Changing a nanobody against a T9SS type A sorting domain

The starting design is a 119-residue nanobody modelled against the strands of a T9SS type A sorting domain-containing protein from an Ignavibacteria bacterium. All structures and binding effects here, however plausible, are computed rather than measured.

Target, possibly one domain of the protein: MYQNYPNPFNPSTTIKFQISEFRNVSLKIYDVLGKEISTLVNEKLQPGTYQVTFDGSGFPSGVYFCRLTAGNFSSVRKMVLLK

Starting nanobody: QVQLQESGGGLVQSGGSLRLSCAASRNIPPPDSMGWYRQAPGNQRELVASIRQSPVYLYVDSVKGRFTISRDIAENTVYLQMNSLNPEDTAVYYCKGELEGPGGIYDYWGKGTQVTVSS

Predicted starting complex, target first:
Amino acid sequence: MYQNYPNPFNPSTTIKFQISEFRNVSLKIYDVLGKEISTLVNEKLQPGTYQVTFDGSGFPSGVYFCRLTAGNFSSVRKMVLLK
Amino acid sequence: QVQLQESGGGLVQSGGSLRLSCAASRNIPPPDSMGWYRQAPGNQRELVASIRQSPVYLYVDSVKGRFTISRDIAENTVYLQMNSLNPEDTAVYYCKGELEGPGGIYDYWGKGTQVTVSS
């Protein structure tokens, strides 16, 4: 999973990721307390490269985490929303 | 029973545009996710684009910048604006909706609409 761009972002950012095997894929956003605030991806995906947008309009400025899960693989990136 | 109906497919020249529509039955709750998949002859069905209720857009990279998914919540309809089409985009395009229910996530599929891009 690539770092989101732009970062910091206001109010939208794009997350790019690559899938190597046909798998169920989830990508979820969490706040600093570990509360899940959004699900961006919950799909069975073919191998390839994908882009997804997160819109932070409804959330306060701060630090957020995006977590990609694909089978046994997991990756996390920190994102900064500056309104 | 959930019904998804695609429209807007057809034959178009390379570089052209098409707009696909997929209407879901009004007597169902809006799906958590709606999206477009495509299947060319001899290939597996692949995701093209999907949209979730918090305007979250997922695209396969090969269509990013050329295709735009949008949703009309009031009409329970999803659209795919396809620009700069090339022959590699030729496929049957299927609409998909996902509903979360007591037994888990249920997938609903349309019958598909043919898109043919000639060189």
């Amino acid at each position: 999973m690539y770092q989101n761009y732009p970062n910091p972002f206001n109010p939208s950012t794009t997350i790019k990721f690559q899938i190597s095997e046909f798998r169920n894929v989830s990508l979820k956003i969490y706040d600093v307390l570990g509360k899940e605030i959004s699900t961006l991806v919950n799909e069975k995906l073919q191998p390839g490269t994908y882009q997804v947008t997160f819109d932070g309009s409804g959330f306060p400025s701060g630090v957020y985490f995006c977590r990609l899960t694909a089978g046994n693989f997991s990756s996390v990136r920190k994102m900064v929303l500056l309104k | 029973q959930v019904q998804l109906q695609e429209s807007g497919g057809g034959l178009v020249q390379s570089g052209g545009s098409l707009r696909l529509s997929c209407a879901a039955s009004r007597n169902i709750p809006p799906p958590d996710s709606m999206g477009w998949y495509r299947q060319a002859p001899g290939n597996q069905r692949e995701l093209v684009a999907s949209i979730r209720q918090s305007p979250v857009y997922l695209y396969v990279d090969s269509v990013k910048g050329r295709f735009t998914i949008s949703r009309d919540i009031a009409e329970n309809t999803v659209y795919l604006q396809m620009n700069s089409l090339n022959p590699e985009d030729t496929a049957v395009y299927y609409c998909k909706g996902e509903l979360e229910g007591p037994g888990g996530i249920y997938d609903y599929w349309g019958k598909g609409t043919q898109v043919t891009v000639s060189s």

Numbering is sequential along each chain, with no antibody scheme. The binder's Y57, Y59 and D61 pair backbone to backbone with the target's T53, Q51 and T49. Alongside, binder L47, V56, L58 and V60 cover hydrophobic target side chains. The target's E43 takes hydrogen bonds from binder Y37 and S50 and forms a salt bridge with binder K96.

The binder's S33, in CDR1, grazes target E43, while its L58, in CDR2, rests on target F17, V41, Y50 and V52. Do S33T and L58F together leave binding intact? No, they are predicted to impair it, and the variant cannot be placed reliably. A phenyl ring may be too bulky for the leucine's site, but this round cannot separate the two changes.

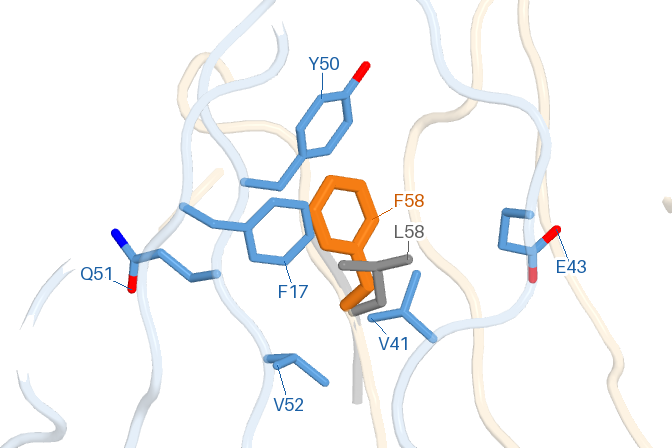
L58F is laid onto the earlier design's pose near target F17, V41, Y50 and V52, with the old side chain gray, the new one orange and target residues blue. Throughout, dashed lines are the polar contacts of just the one model drawn; a bond that most other predictions lack is treated as absent in the text.

Binder Y57, in CDR2, shares a backbone hydrogen bond with target T53. Does Y57N compromise binding relative to the running best? Yes, the prediction is weaker binding, with no trustworthy pose. Asparagine favors an extended strand less than tyrosine does, which may unsettle the pairing.

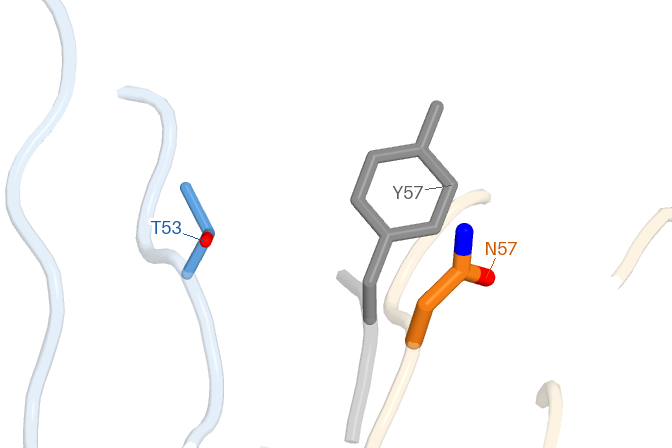
Y57N is shown beside target T53.

Binder P55, also in CDR2, only brushes target T53 and D55. Does P55Y make this binder stickier to the target? Yes, it is predicted to be stickier, and it becomes the running best. Y55 lies against target F54 and forms a backbone hydrogen bond with target D55, although binder S50 loses its bond to target E43. The gain plausibly comes from replacing proline, which has a constrained backbone and no amide hydrogen, with a residue that can extend the pairing and add a ring.

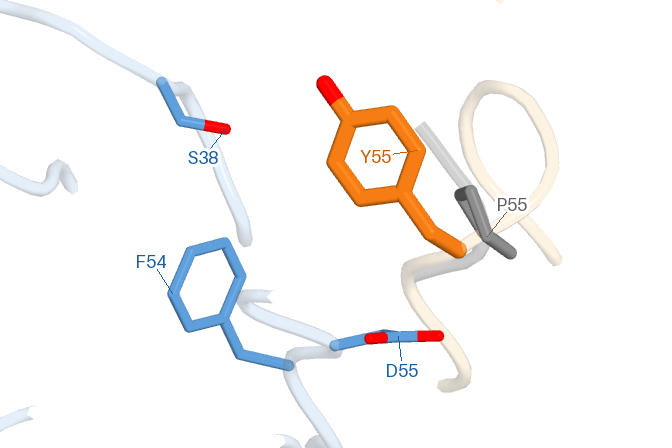
P55Y is shown with target S38, F54 and D55.

Binder Y57 still pairs with the backbone of target T53. Would Y57L hurt how this binder sticks? Yes, it is predicted to hurt. L57 keeps the same hydrogen bond, so the contacts do not explain the loss. Leucine's more modest preference for strands is one possible cause.

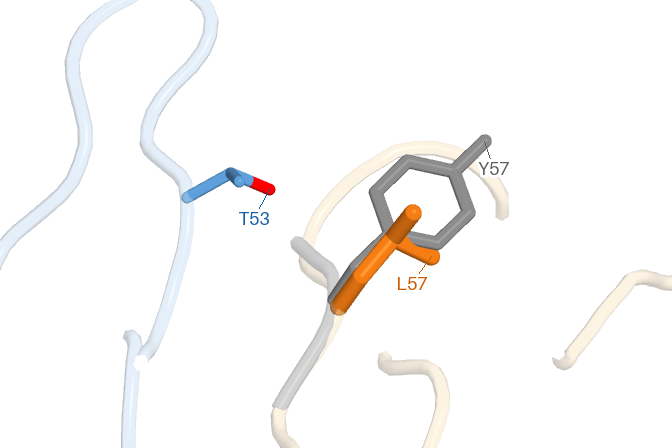
Y57L is shown next to target T53.

Besides Y57 pairing with target T53, the binder has E98, in CDR3, holding a negative charge near the target's acidic E43. Do Y57F and E98K together leave binding intact? Yes, and they improve it in the model, so both join P55Y in the running best. F57 keeps the backbone bond, K98 bonds to the backbone of target N42, and binder E100 gains a hydrogen bond to N42 too. Binder Y55 loses its contacts with target F54 and D55. Relief of charge repulsion is a likely contributor, though this round isolates neither change.

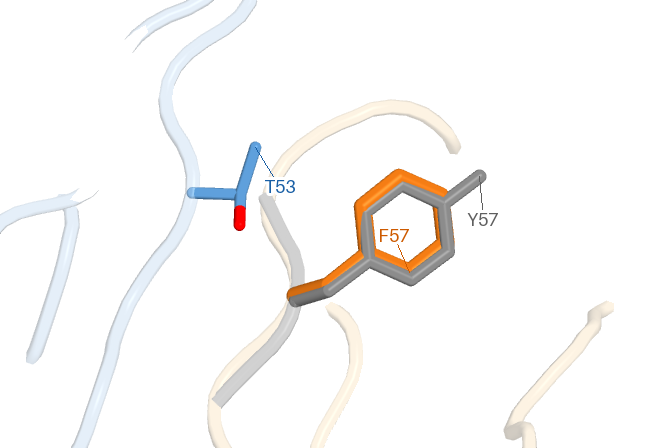
Y57F is shown beside target T53.

Binder K98 now donates a hydrogen bond to the backbone of target N42. Does K98L compromise binding? Yes, computed binding weakens. L98 makes no lasting contact with the target. Since leucine also avoids the repulsion, lysine seems to offer something more, probably its hydrogen bond and a positive charge near target E43.

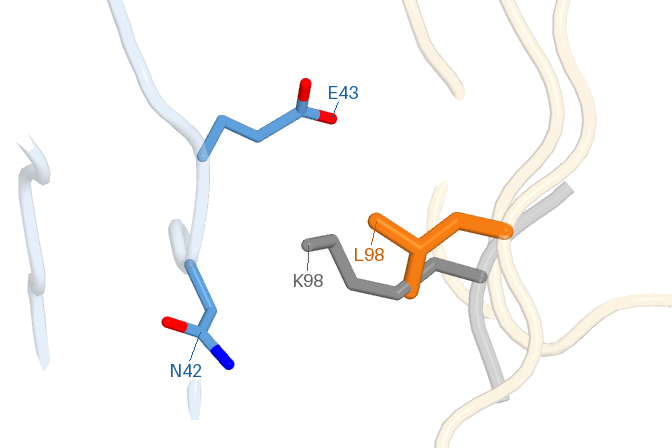
K98L is shown with target N42 and E43.

In CDR2, binder V56 leans on target L40, and binder L58 on target F17, V41, Y50 and V52. Do V56T and L58I together make the binder stickier? No, it is predicted to be far less sticky. T56 still meets L40, but I58 no longer reaches F17. Binder F57 gains a further hydrogen bond to target T53, and binder K98 a salt bridge to target E43. Poorer hydrophobic packing may outweigh those gains, but neither change can be blamed on this evidence alone.

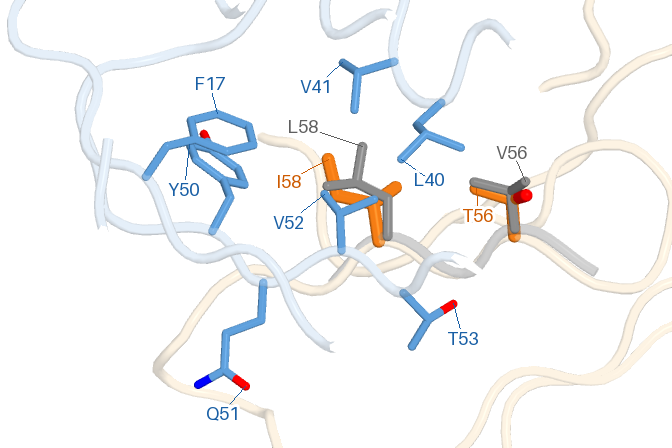
V56T and L58I are shown among target F17, L40, V41, Y50, V52 and T53.

Binder R52, in CDR2, lies against target T39 in the running best and hydrogen-bonds to its backbone. Would R52L hurt how the binder sticks? Yes, it is expected to. L52 scarcely reaches T39, and binder E100 loses its bond to target N42, although binder K98 gains a salt bridge to target E43. Leucine probably falls short in both reach and hydrogen bonding.

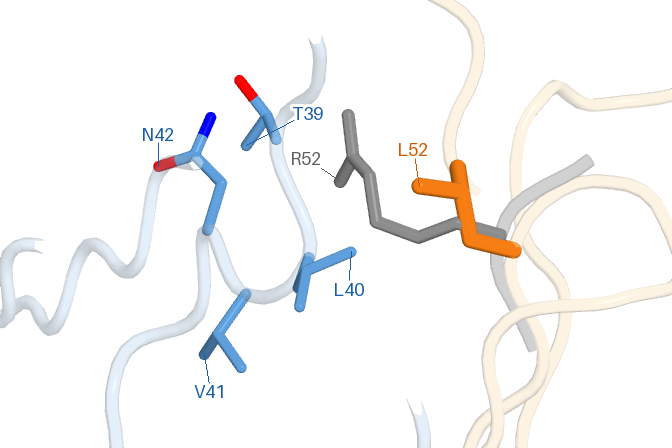
R52L is shown with target T39, L40, V41 and N42.

Does R52M, which puts a flexible, unbranched side chain where the binder's arginine touches and bonds to target T39, leave binding intact? No, it impairs predicted binding. M52 only skims target T39 and L40, and the bond from binder E100 to target N42 disappears again. Both replacements suggest that arginine's polar tip matters here.

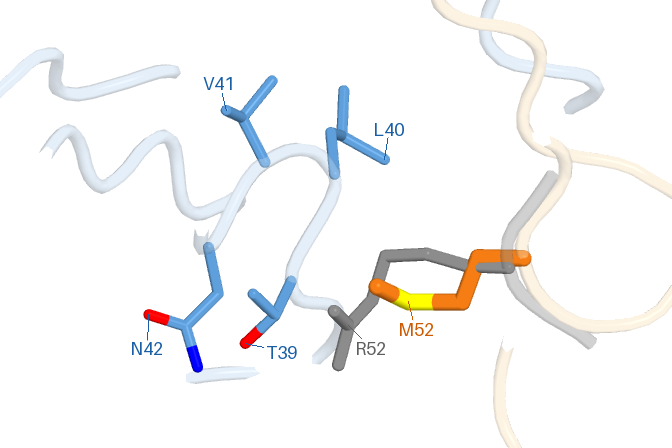
R52M is shown beside target T39, L40, V41 and N42.

Binder L58 sits among target F17, V41, Y50 and V52, and its neighbor Y59 pairs with the backbone of target Q51. Do L58R and Y59F compromise binding relative to the running best? Yes, the predicted loss is large, and no dependable pose emerges. Pushing a charge into a hydrophobic patch seems a likelier cause than removing tyrosine's hydroxyl, though the two changes are not separated.

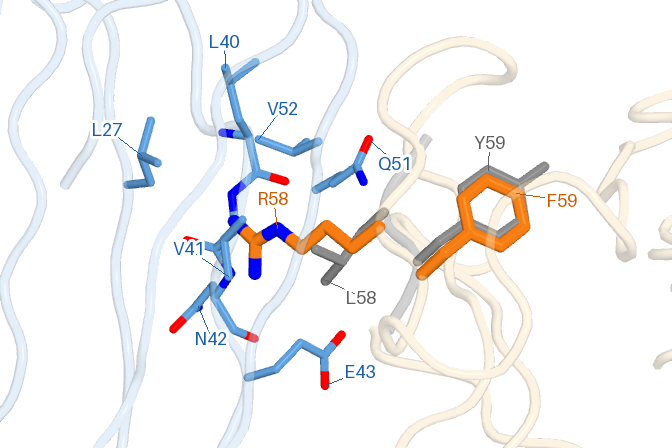
L58R and Y59F are laid onto the earlier design's pose near target L40, V41, Q51 and V52.

Binder F57 holds target T53 through its backbone. Does F57T make the binder stickier? No, it is modelled as about equally sticky, and the running best keeps F57. T57 preserves the pairing, while binder K98 gains a salt bridge to target E43 and binder L58 loses contact with target V52. A ring appears unnecessary here. Threonine, like the aromatics, favors strands, which could explain why it is tolerated when asparagine and leucine are not.

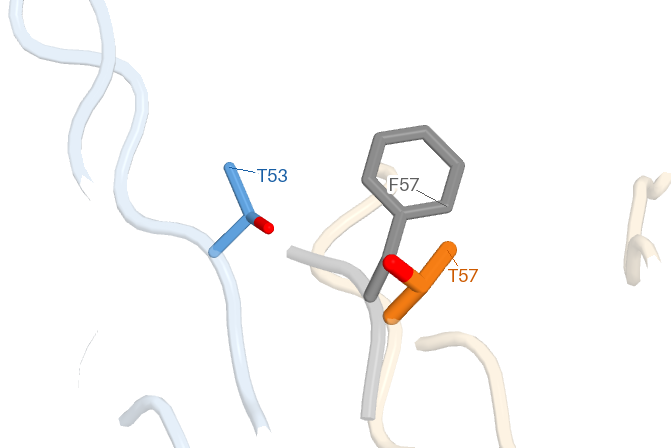
F57T is shown next to target T53.

Would L58I alone, reshaping the binder side chain that meets target F17, V41, Y50 and V52, hurt how the binder sticks? Yes, it is predicted to hurt. I58 keeps V41 and V52 but loses F17 and Y50. Binder K98 gains the salt bridge to target E43, and binder E100 loses its bond to target N42. Isoleucine matches leucine in size but branches closer to the backbone, so the patch seems to select for shape as well as hydrophobicity.

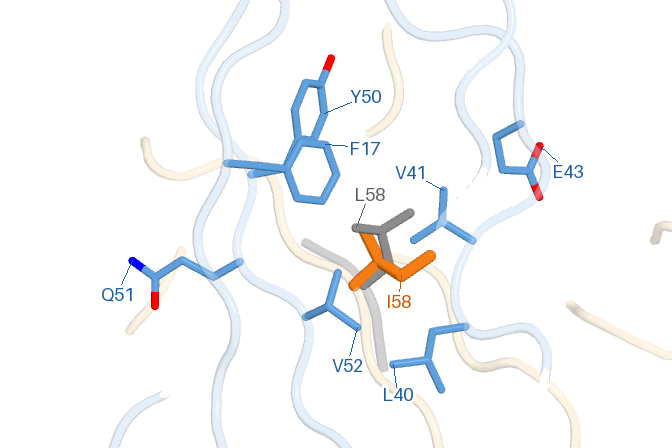
L58I is shown among target F17, V41, Y50 and V52.

Binder V56 rests against target L40. Does V56E leave binding intact? No, it severely impairs computed binding. E56 still touches L40, and binder K98 gains the salt bridge to target E43, so the contacts alone do not account for the drop. A carboxylate may pay heavily for shedding water beside a leucine.

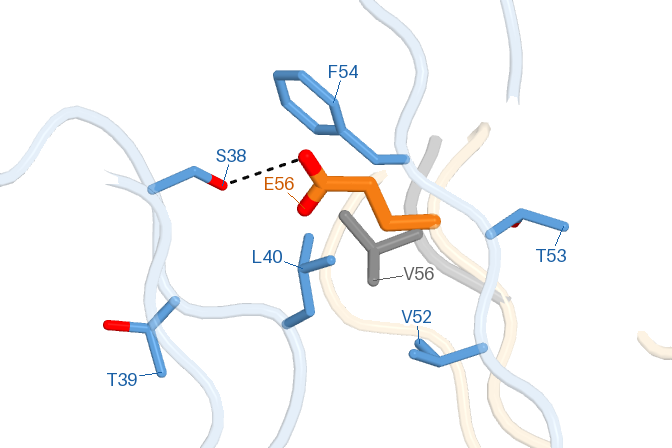
V56E is shown with target S38, T39, L40, V52, T53 and F54.

Does F57Y, restoring the binder's original tyrosine where phenylalanine pairs with target T53, compromise binding? No, it is predicted to match the running best, which stays as it is. Y57 keeps the backbone bond, and binder Y55 regains its contacts with target F54 and D55. This variant differs from the P55Y design only by E98K, which points to that change as the source of the earlier joint gain.

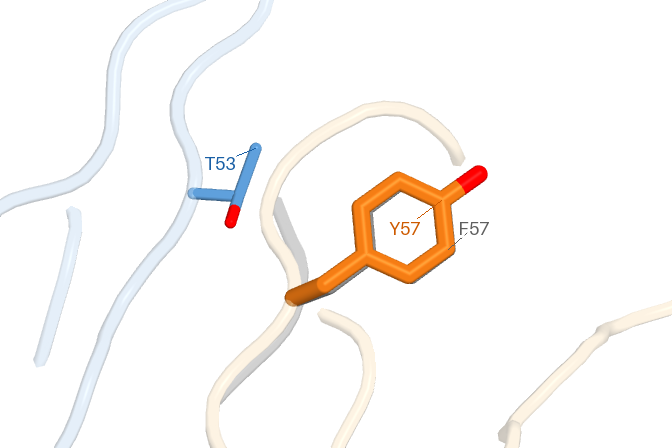
F57Y is shown beside target T53.

Does L58K, replacing the binder leucine nestled against target F17, V41, Y50 and V52, make the binder stickier? No, it is predicted to be far less sticky, and its placement is uncertain. With no accompanying change, this supports the inference that the patch tolerates a positive charge poorly.

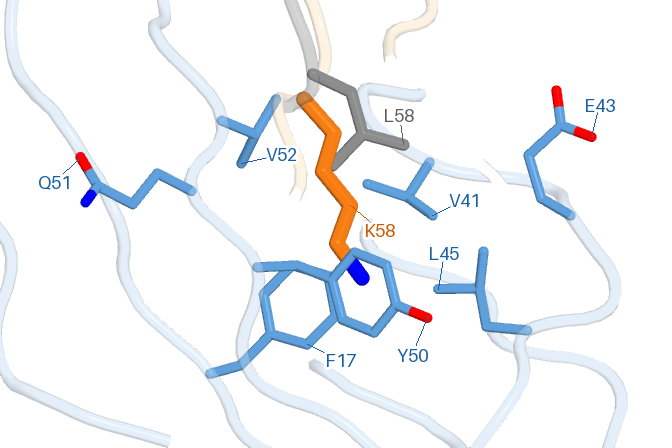
L58K is laid onto the earlier design's pose near target F17, V41, Y50 and V52.

Would V56T alone, giving the binder a hydroxyl in place of a methyl where valine meets target L40, hurt how it sticks? No, it is predicted to help, and it enters the running best. T56 stays against L40, and the backbone of binder F57 gains a further hydrogen bond to target T53. Threonine keeps valine's branched shape without glutamate's charge, and may settle the neighboring pairing. The large predicted loss from V56T with L58I therefore seems to depend on L58I, though the contacts do not explain why that pair fares worse than L58I alone.

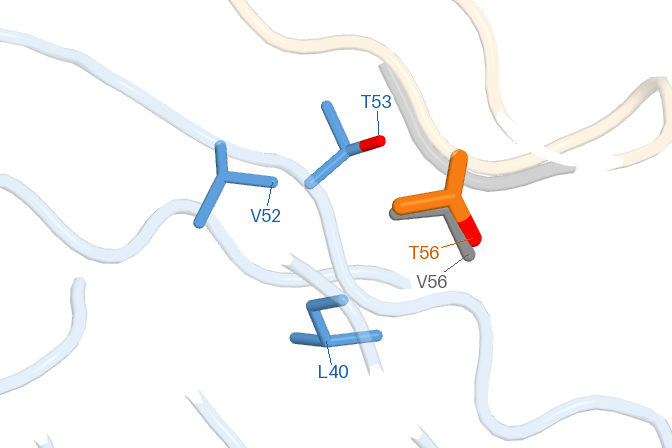
V56T is shown with target L40, V52 and T53.

The best design overall carries P55Y, V56T, Y57F and E98K. It is predicted to bind far better than the start, and its interface is modelled with confidence.

Final nanobody: QVQLQESGGGLVQSGGSLRLSCAASRNIPPPDSMGWYRQAPGNQRELVASIRQSYTFLYVDSVKGRFTISRDIAENTVYLQMNSLNPEDTAVYYCKGKLEGPGGIYDYWGKGTQVTVSS

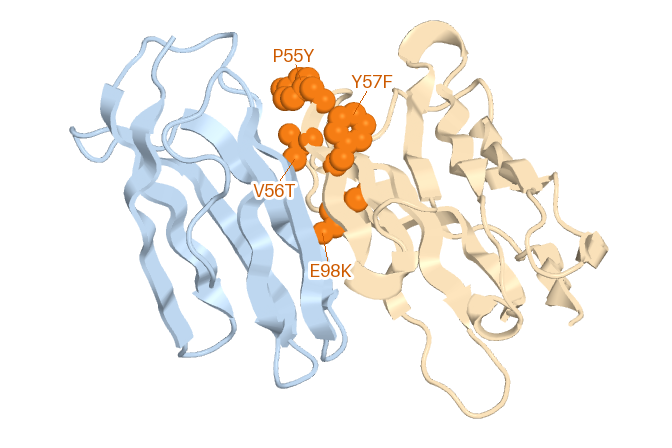
The whole final complex is shown with the target pale blue, the binder pale orange and the side chains that differ from the start as orange spheres.

Against this target, the predictions favor a binder whose positions 57, 59 and 61 pair with the backbone of target T53, Q51 and T49. Binder position 57 does best with a strand-favoring residue such as phenylalanine, tyrosine or threonine. Leucine is preferred at binder 58, against target F17, V41, Y50 and V52, with binder L47 and V60 also covering target Y50. Binder 56 suits a small, uncharged, branched side chain beside target L40, especially threonine. Tyrosine beats proline at binder 55, although its new contacts do not persist in the final model.

On the polar side, the predictions favor binder R52 reaching the backbone of target T39, and binder K98 near target N42 and E43, where binder Y37, K96 and E100 also make bonds. They argue against charge or altered branching at binder position 58, glutamate at 56 or 98, asparagine or leucine at 57, and nonpolar replacements at 52 or 98.